# Side-chain variants of a minibinder against a RimI-like enzyme

The target is a ribosomal protein S18 acetylase RimI-like enzyme from Pseudomonadota.

Target sequence: MTPGIARTVRVEPCDPHDPEAVAVMERLSEALAAITGDGGTSSFDPADVLVPRALFVVARNGEGAVIGCGAYRPLEEEVAEIKRMYADQGCGAAVLAALEAGASADGYREVRLSTRKVNTRATAFYRRHGYAPVAAYGRYVGREESVCMGRVLDEAIRAPNAGKAFESIRERLKSPNLSPETPESGQ

Starting minibinder, 91 residues: MKDELTPEDRERAIEILLKVRKRPAARRVLAVVFINNDYGVDDEVIARAVKRLLNRYFPEDPGLGDELVRLFKEYREPVLGLVAEIIISEQ

Modelled complex:
């Protein structure tokens, strides 16, 4: 049962060429351009998430409208890169959790991303969700206007679900009744 | 809604989830479907997504989705625990 007046947000895989995916990514580009002067489109090709171990998702509200999106793609064998994060108020945590769950299921141990330093709302959001600065990677090496951030996914799984009353899947992964002294070896 | 899986239903739930785990595309999508539980998505929405997913990825076993949906609806919390362990856990 949804608590109080909280909005239910559903996150689901989506083809990045779907018209709704294109539209929400255009909203992201407009928001980024307003903040930074650059919509960020040059760093992302939709084909990048049509390869193995990659995913694009959208978030929908209870009326079915797309209010957010995000993606991950391979960066290194054990590292995924998060791209195209957009969240109308309230859905960012759900989108991020879905990307982290998908990346964990794909065998990644870490996720990384880049954002502009002037985008203090984004850096605060990621820091609140356990991300910390990491060494610049790829096209961001030498880019003084950007910060790269990352998170180890075992910490992501232990992060509490924001605002939910239900026992979360994340909490279940910490159960002491599932052989806490022998992590993953008893599977 | 029951607190614990019977041994037979637990064995079946594990068998289904291990089958999904062997297909990386199905595994990652099932992880996304079930993480929605943490954000208050109705069990019926999750159940329909599960059935659609399993019908798509396991057309050779057309009852598989209905079986996992039955187990989820009957044993919600224990099934969520198995999903966390088998599908989402880092390896």
């Amino acid at each position: 049962m949804t608590p109080g007046i909280a909005r239910t947000v559903r996150v689901e895989p989506c083809d990045p060429h779907d018209p709704e995916a294109v539209a929400v990514m255009e909203r992201l580009s407009e928001a980024l351009a307003a903040i930074t002067g650059d919509g960020g489109t040059s760093s992302f090709d939709p084909a990048d998430v049509l390869v193995p171990r990659a995913l694009f998702v959208v978030a929908r509200n209870g009326e079915g409208a797309v209010i957010g999106c995000g993606a991950y793609r391979p960066l290194e064998e054990e590292v995924a890169e998060i791209k195209r994060m957009y969240a109308d108020q309230g859905c960012g945590a759900a989108v991020l959790a879905a990307l982290e769950a998908g990346a964990s299921a794909d065998g990644y141990r870490e996720v990384r991303l880049s954002t502009r330093k002037v985008n203090t709302r984004a850096t605060a959001f990621y820091r609140r969700h356990g991300y910390a600065p990491v060494a610049a990677y790829g096209r961001y090496v030498g880019r003084e206007e950007s910060v790269c951030m990352g998170r180890v996914l075992d910490e992501a799984i232990r992060a509490p679900n924001a605002g939910k009353a239900f026992e979360s899947i994340r909490e279940r992964l910490k159960s002491p009744n599932l052989s806490p002294e022998t992590p993953e070896s008893g599977q | 809604m029951k607190d614990e899986l019977t041994p037979e239903d637990r064995e079946r739930a594990i068998e289904i989830l291990l089958k999904v785990r062997k297909r990386p595309a199905a595994r990652r999508v099932l992880a996304v479907v079930f993480i929605n539980n943490d954000y208050g998505v109705d069990d019926e929405v999750i159940a329909r997504a599960v059935k659609r997913l399993l019908n798509r990825y396991f057309p050779e076993d057309p009852g598989l989705g209905d079986e996992l949906v039955r187990l989820f609806k009957e044993y919600r919390e224990p099934v969520l625990g198995l999903v966390a362990e088998i599908i989402i856990s880092e390896q």

The site centres on an alanine-rich target helix. From binder helix 2, Y39 rests on target A93, A94 and A97, I35 on A97, A98 and A101, and A31 on A101. On either side, binder N36 hydrogen-bonds to the strand backbone at target V11, and binder R28 forms a salt bridge with target D106. Binder helix 5 meets target A101 and S104 through I88 and also reaches the target's C-terminal tail.

All structures and outcomes are computed predictions of binding, not measurements. Each mutant is ranked against the reference, the best design up to that point.

## 1. E90P

E90P scores above the starting design and becomes the reference. In this binder loop, glutamate only grazes target S104 and I157, whereas proline lies against R109. Binder I88 also gains target F166. Proline restricts the backbone, which may steady the end of the binder.

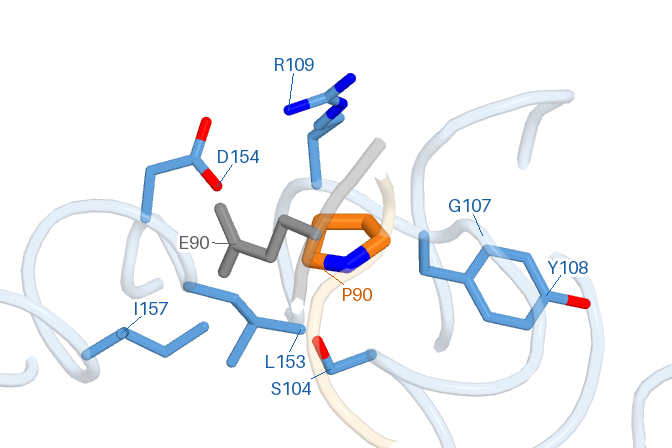
E90P near target S104, G107 and R109, with the old side chain in gray, the new one in orange and target residues in blue. In every panel, a dashed line is a polar contact in that particular model; the description keeps to bonds found in a majority of the models.

## 2. N37V

N37V scores above the reference and is carried forward. Asparagine brushes target S168 and R172, while valine has no consistent partner. Binder Y39 loses its hydrogen bond to target A93, and binder I88 leaves target F166, so the contacts do not explain the gain.

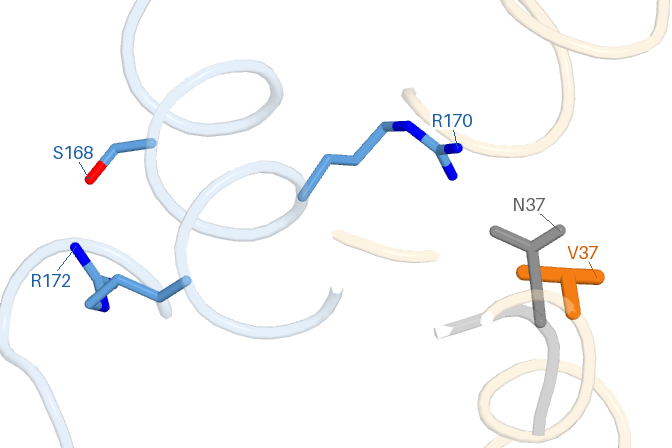
N37V with target S168, R170 and R172.

## 3. L80P

With L80P, the design scores far below the reference. Leucine has no lasting target contact here. Proline reaches target F166, but binder I35 loses target A101 and binder Y39 loses target A93. Lacking a backbone amide hydrogen, proline probably distorts helix 5 and disturbs this neighbouring packing.

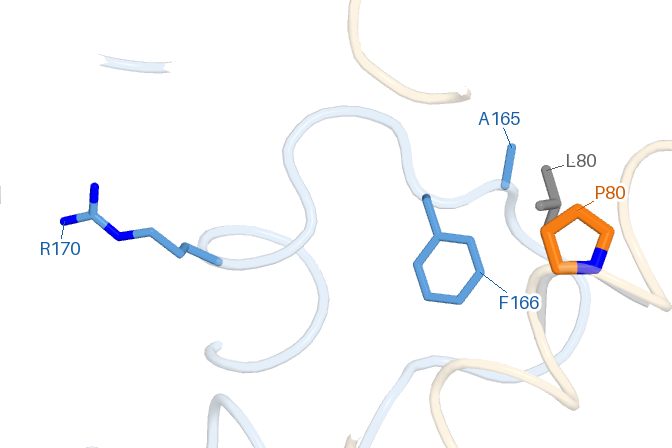
L80P with target A165, F166 and R170.

## 4. Y39R

The Y39R mutant scores far below the reference. Tyrosine covers target A93, A94 and A97; arginine hydrogen-bonds to the A93 backbone but packs only against A94. A flexible, charged chain seems a poor substitute for a flat ring over these methyl groups.

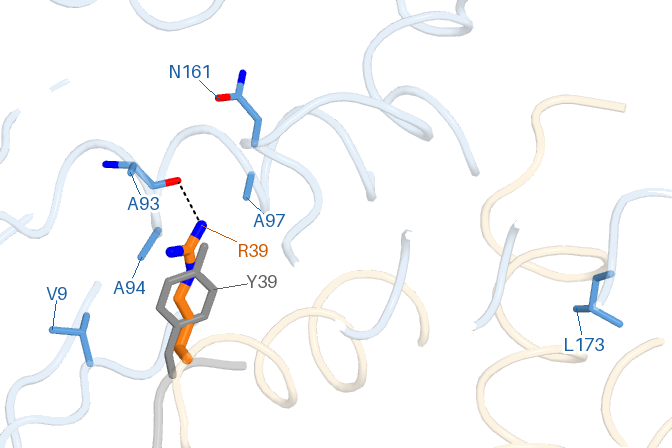
Y39R beside target A93, A94 and A97.

## 5. E77R

E77R scores level with the reference and is not kept. Neither side chain holds a target contact, although binder V37, L80 and I88 pick up target F166. Charge appears to matter little at this helix 5 position.

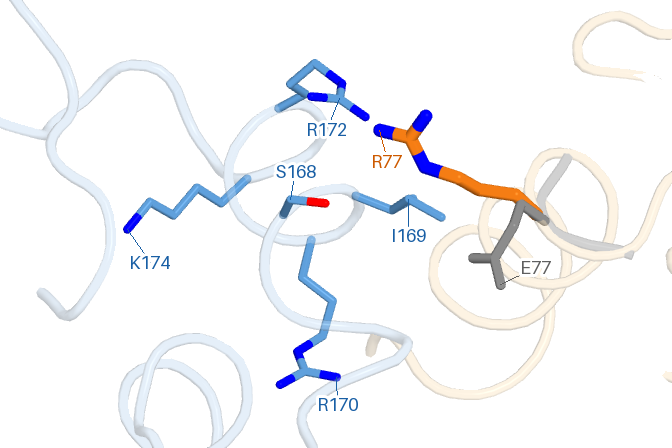
E77R with target S168, R170 and R172.

## 6. E85V

E85V leaves the ranking essentially unchanged, and the reference stands. Glutamate has no regular partner, whereas valine meets target L173, and binder P90 contacts target R109. The added hydrophobic contact with the tail brings no evident benefit.

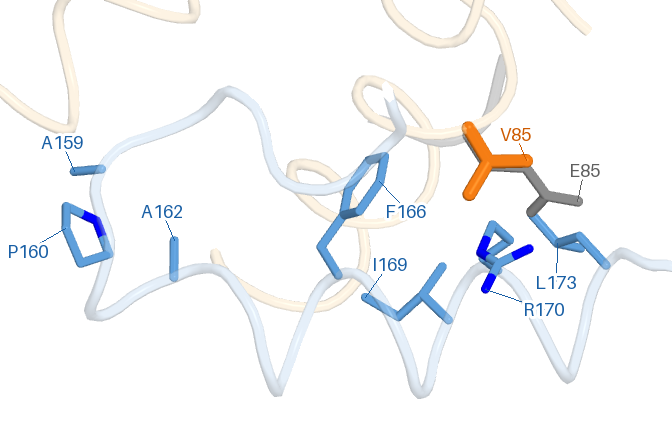
E85V with target F166, I169 and L173.

## 7. L80Y

L80Y scores on a par with the reference, so leucine stays. Tyrosine reaches target F166 from a previously unengaged position. As the binder shifts, its V32 gains target E12 and its I35 loses target A101. These contact changes also accompany L80P, which suggests that proline's penalty comes from its effect on the backbone.

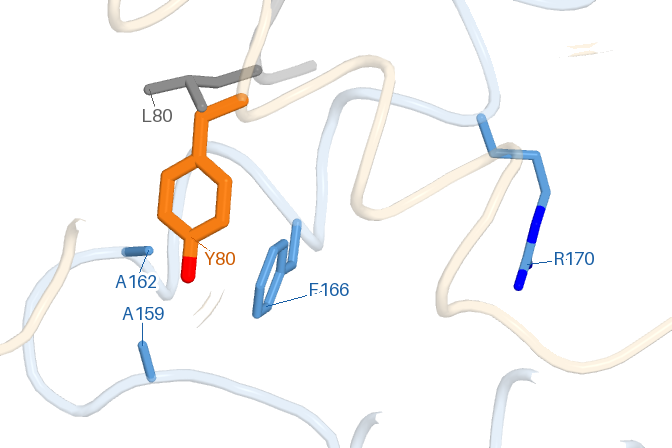
L80Y near target A162, F166 and R170.

## 8. N36Y/I88R

Together, N36Y/I88R score far below the reference. Beforehand, binder N36 bonds to the target V11 backbone, while binder I88 touches target A101 and makes main-chain hydrogen bonds to S104 and A105. The mutant cannot be placed reliably on the target. Either larger side chain could crowd the interface, but their effects cannot be separated.

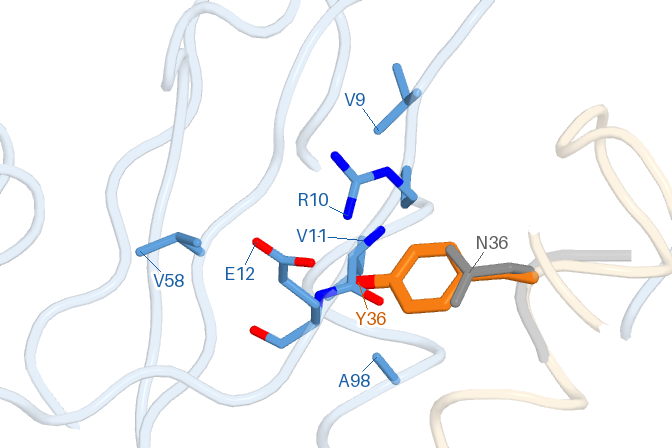
N36Y, with the mutant laid onto the earlier design's pose, beside target R10, V11 and E12.

## 9. L80Q

L80Q makes no appreciable difference and is set aside. Like leucine, glutamine has no persistent target contact, though binder I88 gains target I157. Position 80 apparently does not need to be hydrophobic.

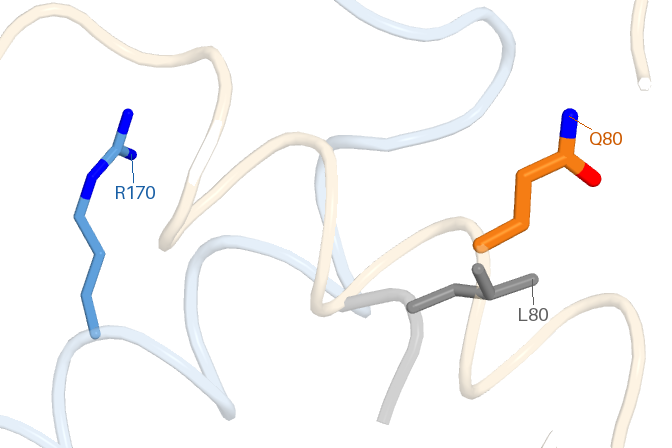
L80Q with target R170.

## 10. A31L

A31L scores far below the reference. Alanine fits against target A101, whereas the leucine mutant has no dependable predicted arrangement. The likely reason is steric: the helices approach closely enough for a methyl group, with little room for more.

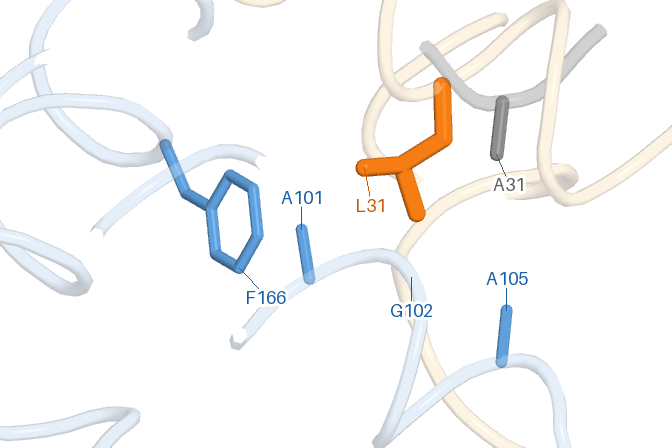
A31L facing target A101, G102 and A105.

## 11. N36G

N36G places the design below the reference. Glycine gives up the hydrogen bond to the target V11 backbone. Binder Y39 bonds there instead but leaves target A93 and A97. Both the lost packing and glycine's flexibility within a helix may contribute.

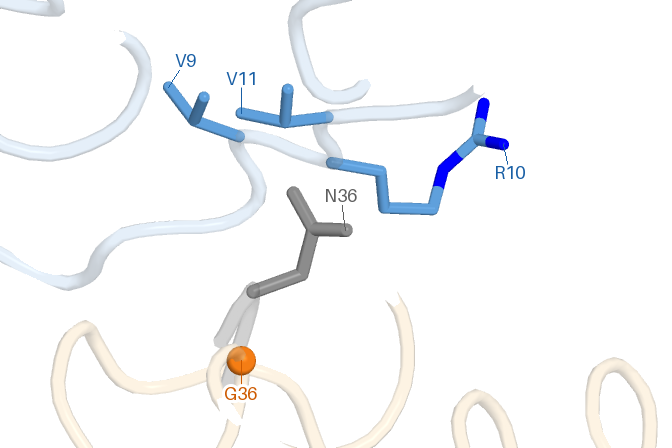
N36G beside target V9, R10 and V11.

## 12. E85R

The E85R mutant roughly matches the reference and is not retained. Neither residue engages the target steadily, while binder F34, L80 and V83 gain target F166. Acidic, basic and hydrophobic side chains thus fare alike at position 85.

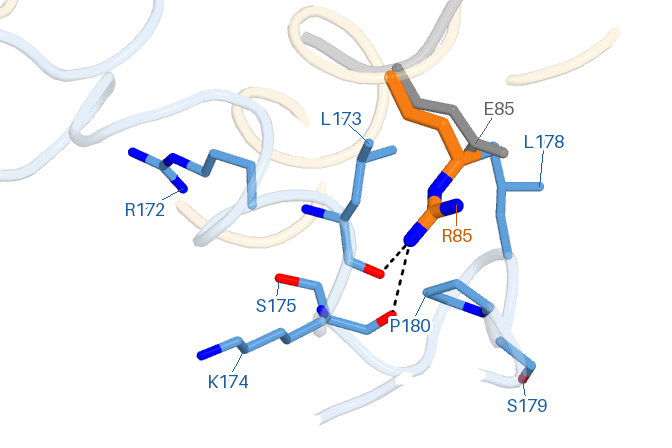
E85R with target R172, L173 and K174.

## 13. P90E

P90E, which restores the starting residue, scores far below the reference. Glutamate preserves proline's contact with target G107 and adds packing and a salt bridge with R109. These apparently favorable contacts do not account for the fall, which fits the idea that proline's rigidity is what matters.

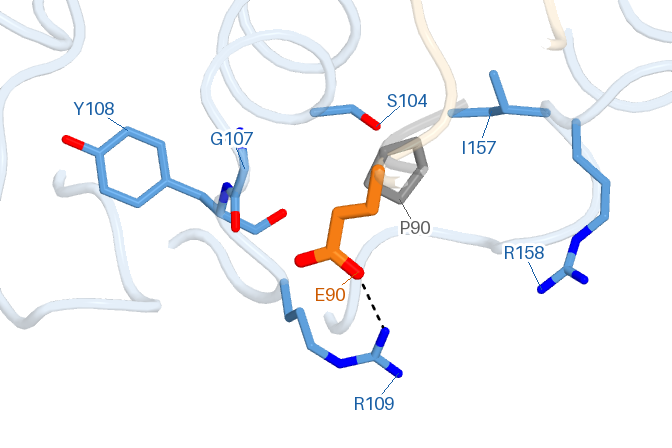
P90E near target G107, Y108 and R109.

## 14. I88E

With I88E, the binder scores far below the reference. It shifts on the target, keeping its main-chain hydrogen bond to target S104 but losing the one to A105 and the packing against A101. A carboxylate is costly to remove from water and probably suits this nonpolar surface poorly.

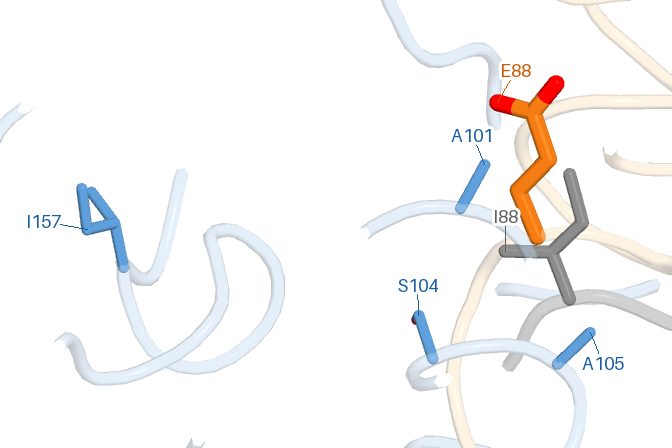
I88E beside target A101, S104 and A105.

## 15. D38R/Y39F

D38R/Y39F scores above the reference, and both edits are carried forward. Phenylalanine covers target A93, A94 and A97 as tyrosine does. At position 38, aspartate's contact with target L173 gives way to glancing arginine contacts with A97, A156 and R158 to P160. The binder repositions, bringing its V37 to target P160 and its E77 and L80 to target N161. This mutant alone cannot show which edit is responsible.

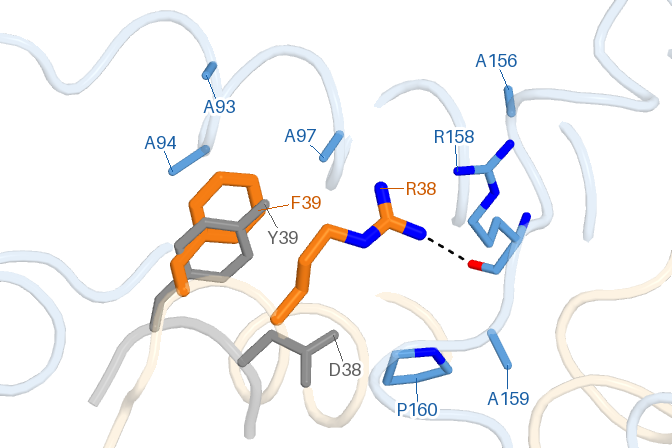
D38R/Y39F with target A93, A94, A97, R158 and P160.

## 16. E77H

E77H scores about even with the new reference and is dropped. Glutamate's hydrogen bond to target N161 is replaced by histidine packing against G163 and K164. In the altered pose, other binder contacts move from target P160 and N161 to F166. The tail seems to offer interchangeable arrangements.

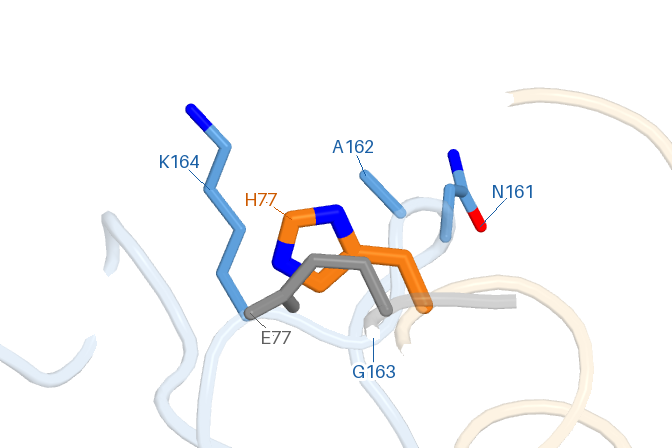
E77H near target N161, G163 and K164.

## 17. I35G

I35G falls far below the reference. Isoleucine spans target A97, A98 and A101, and glycine holds none of them. The binder moves, and its V37, E77 and L80 lose contacts with target P160 and N161. The edit probably leaves a gap at the centre of the interface and may also loosen helix 2.

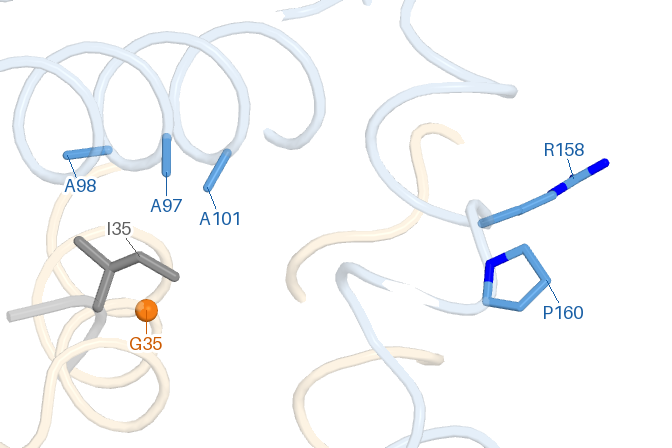
I35G facing target A97, A98 and A101.

## 18. F39Y

F39Y scores much the same as the reference, so phenylalanine remains. Both rings cover target A93, A94 and A97. Tyrosine adds a hydrogen bond to the A93 backbone, while binder V37 loses target P160. The hydroxyl appears dispensable, which points to D38R as the source of the gain in mutant 15.

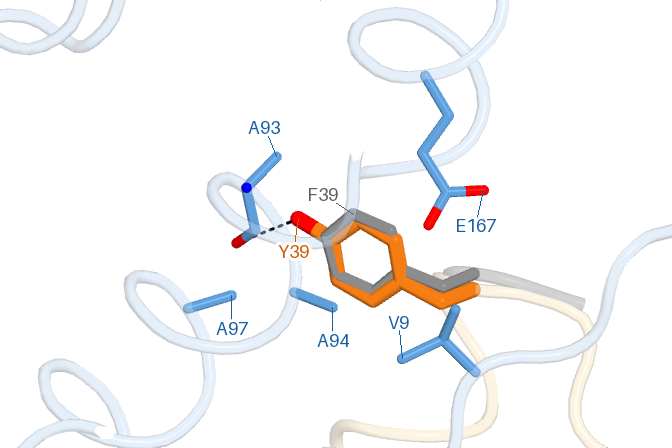
F39Y beside target A93, A94 and A97.

## The final design and the target's preferences

The best design is mutant 15, which carries N37V/D38R/Y39F/E90P. It scores far above the start, and its interface is predicted with confidence.

Final sequence: MKDELTPEDRERAIEILLKVRKRPAARRVLAVVFINVRFGVDDEVIARAVKRLLNRYFPEDPGLGDELVRLFKEYREPVLGLVAEIIISPQ

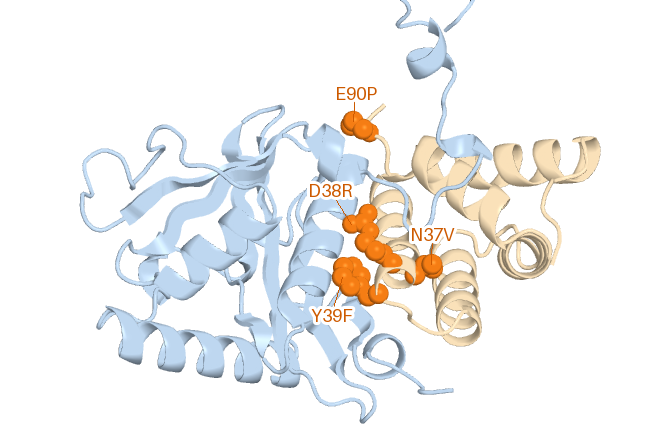
The final complex, with the target in pale blue, the binder in pale orange and side chains that differ from the start as orange spheres.

The predictions favor close, nonpolar packing on the target's alanine-rich helix. On the binder, this means a small alanine at 31, isoleucine at 35 and 88, and an aromatic ring, phenylalanine or tyrosine, at 39. Around this core they favor asparagine at 36, bonded to the target V11 backbone, and proline at 90. Valine at 37 and probably arginine at 38 also help, for less clear reasons. The salt bridge from binder R28 to target D106 persists, but its contribution is untested.

The predictions disfavor bulk at binder position 31, glycine at 35 or 36, arginine at 39, glutamate at 88 or 90, and proline within helix 5 at 80. Otherwise, positions 77, 80 and 85 accept varied side chains, and their added contacts with the target's tail offer little predicted gain in binding.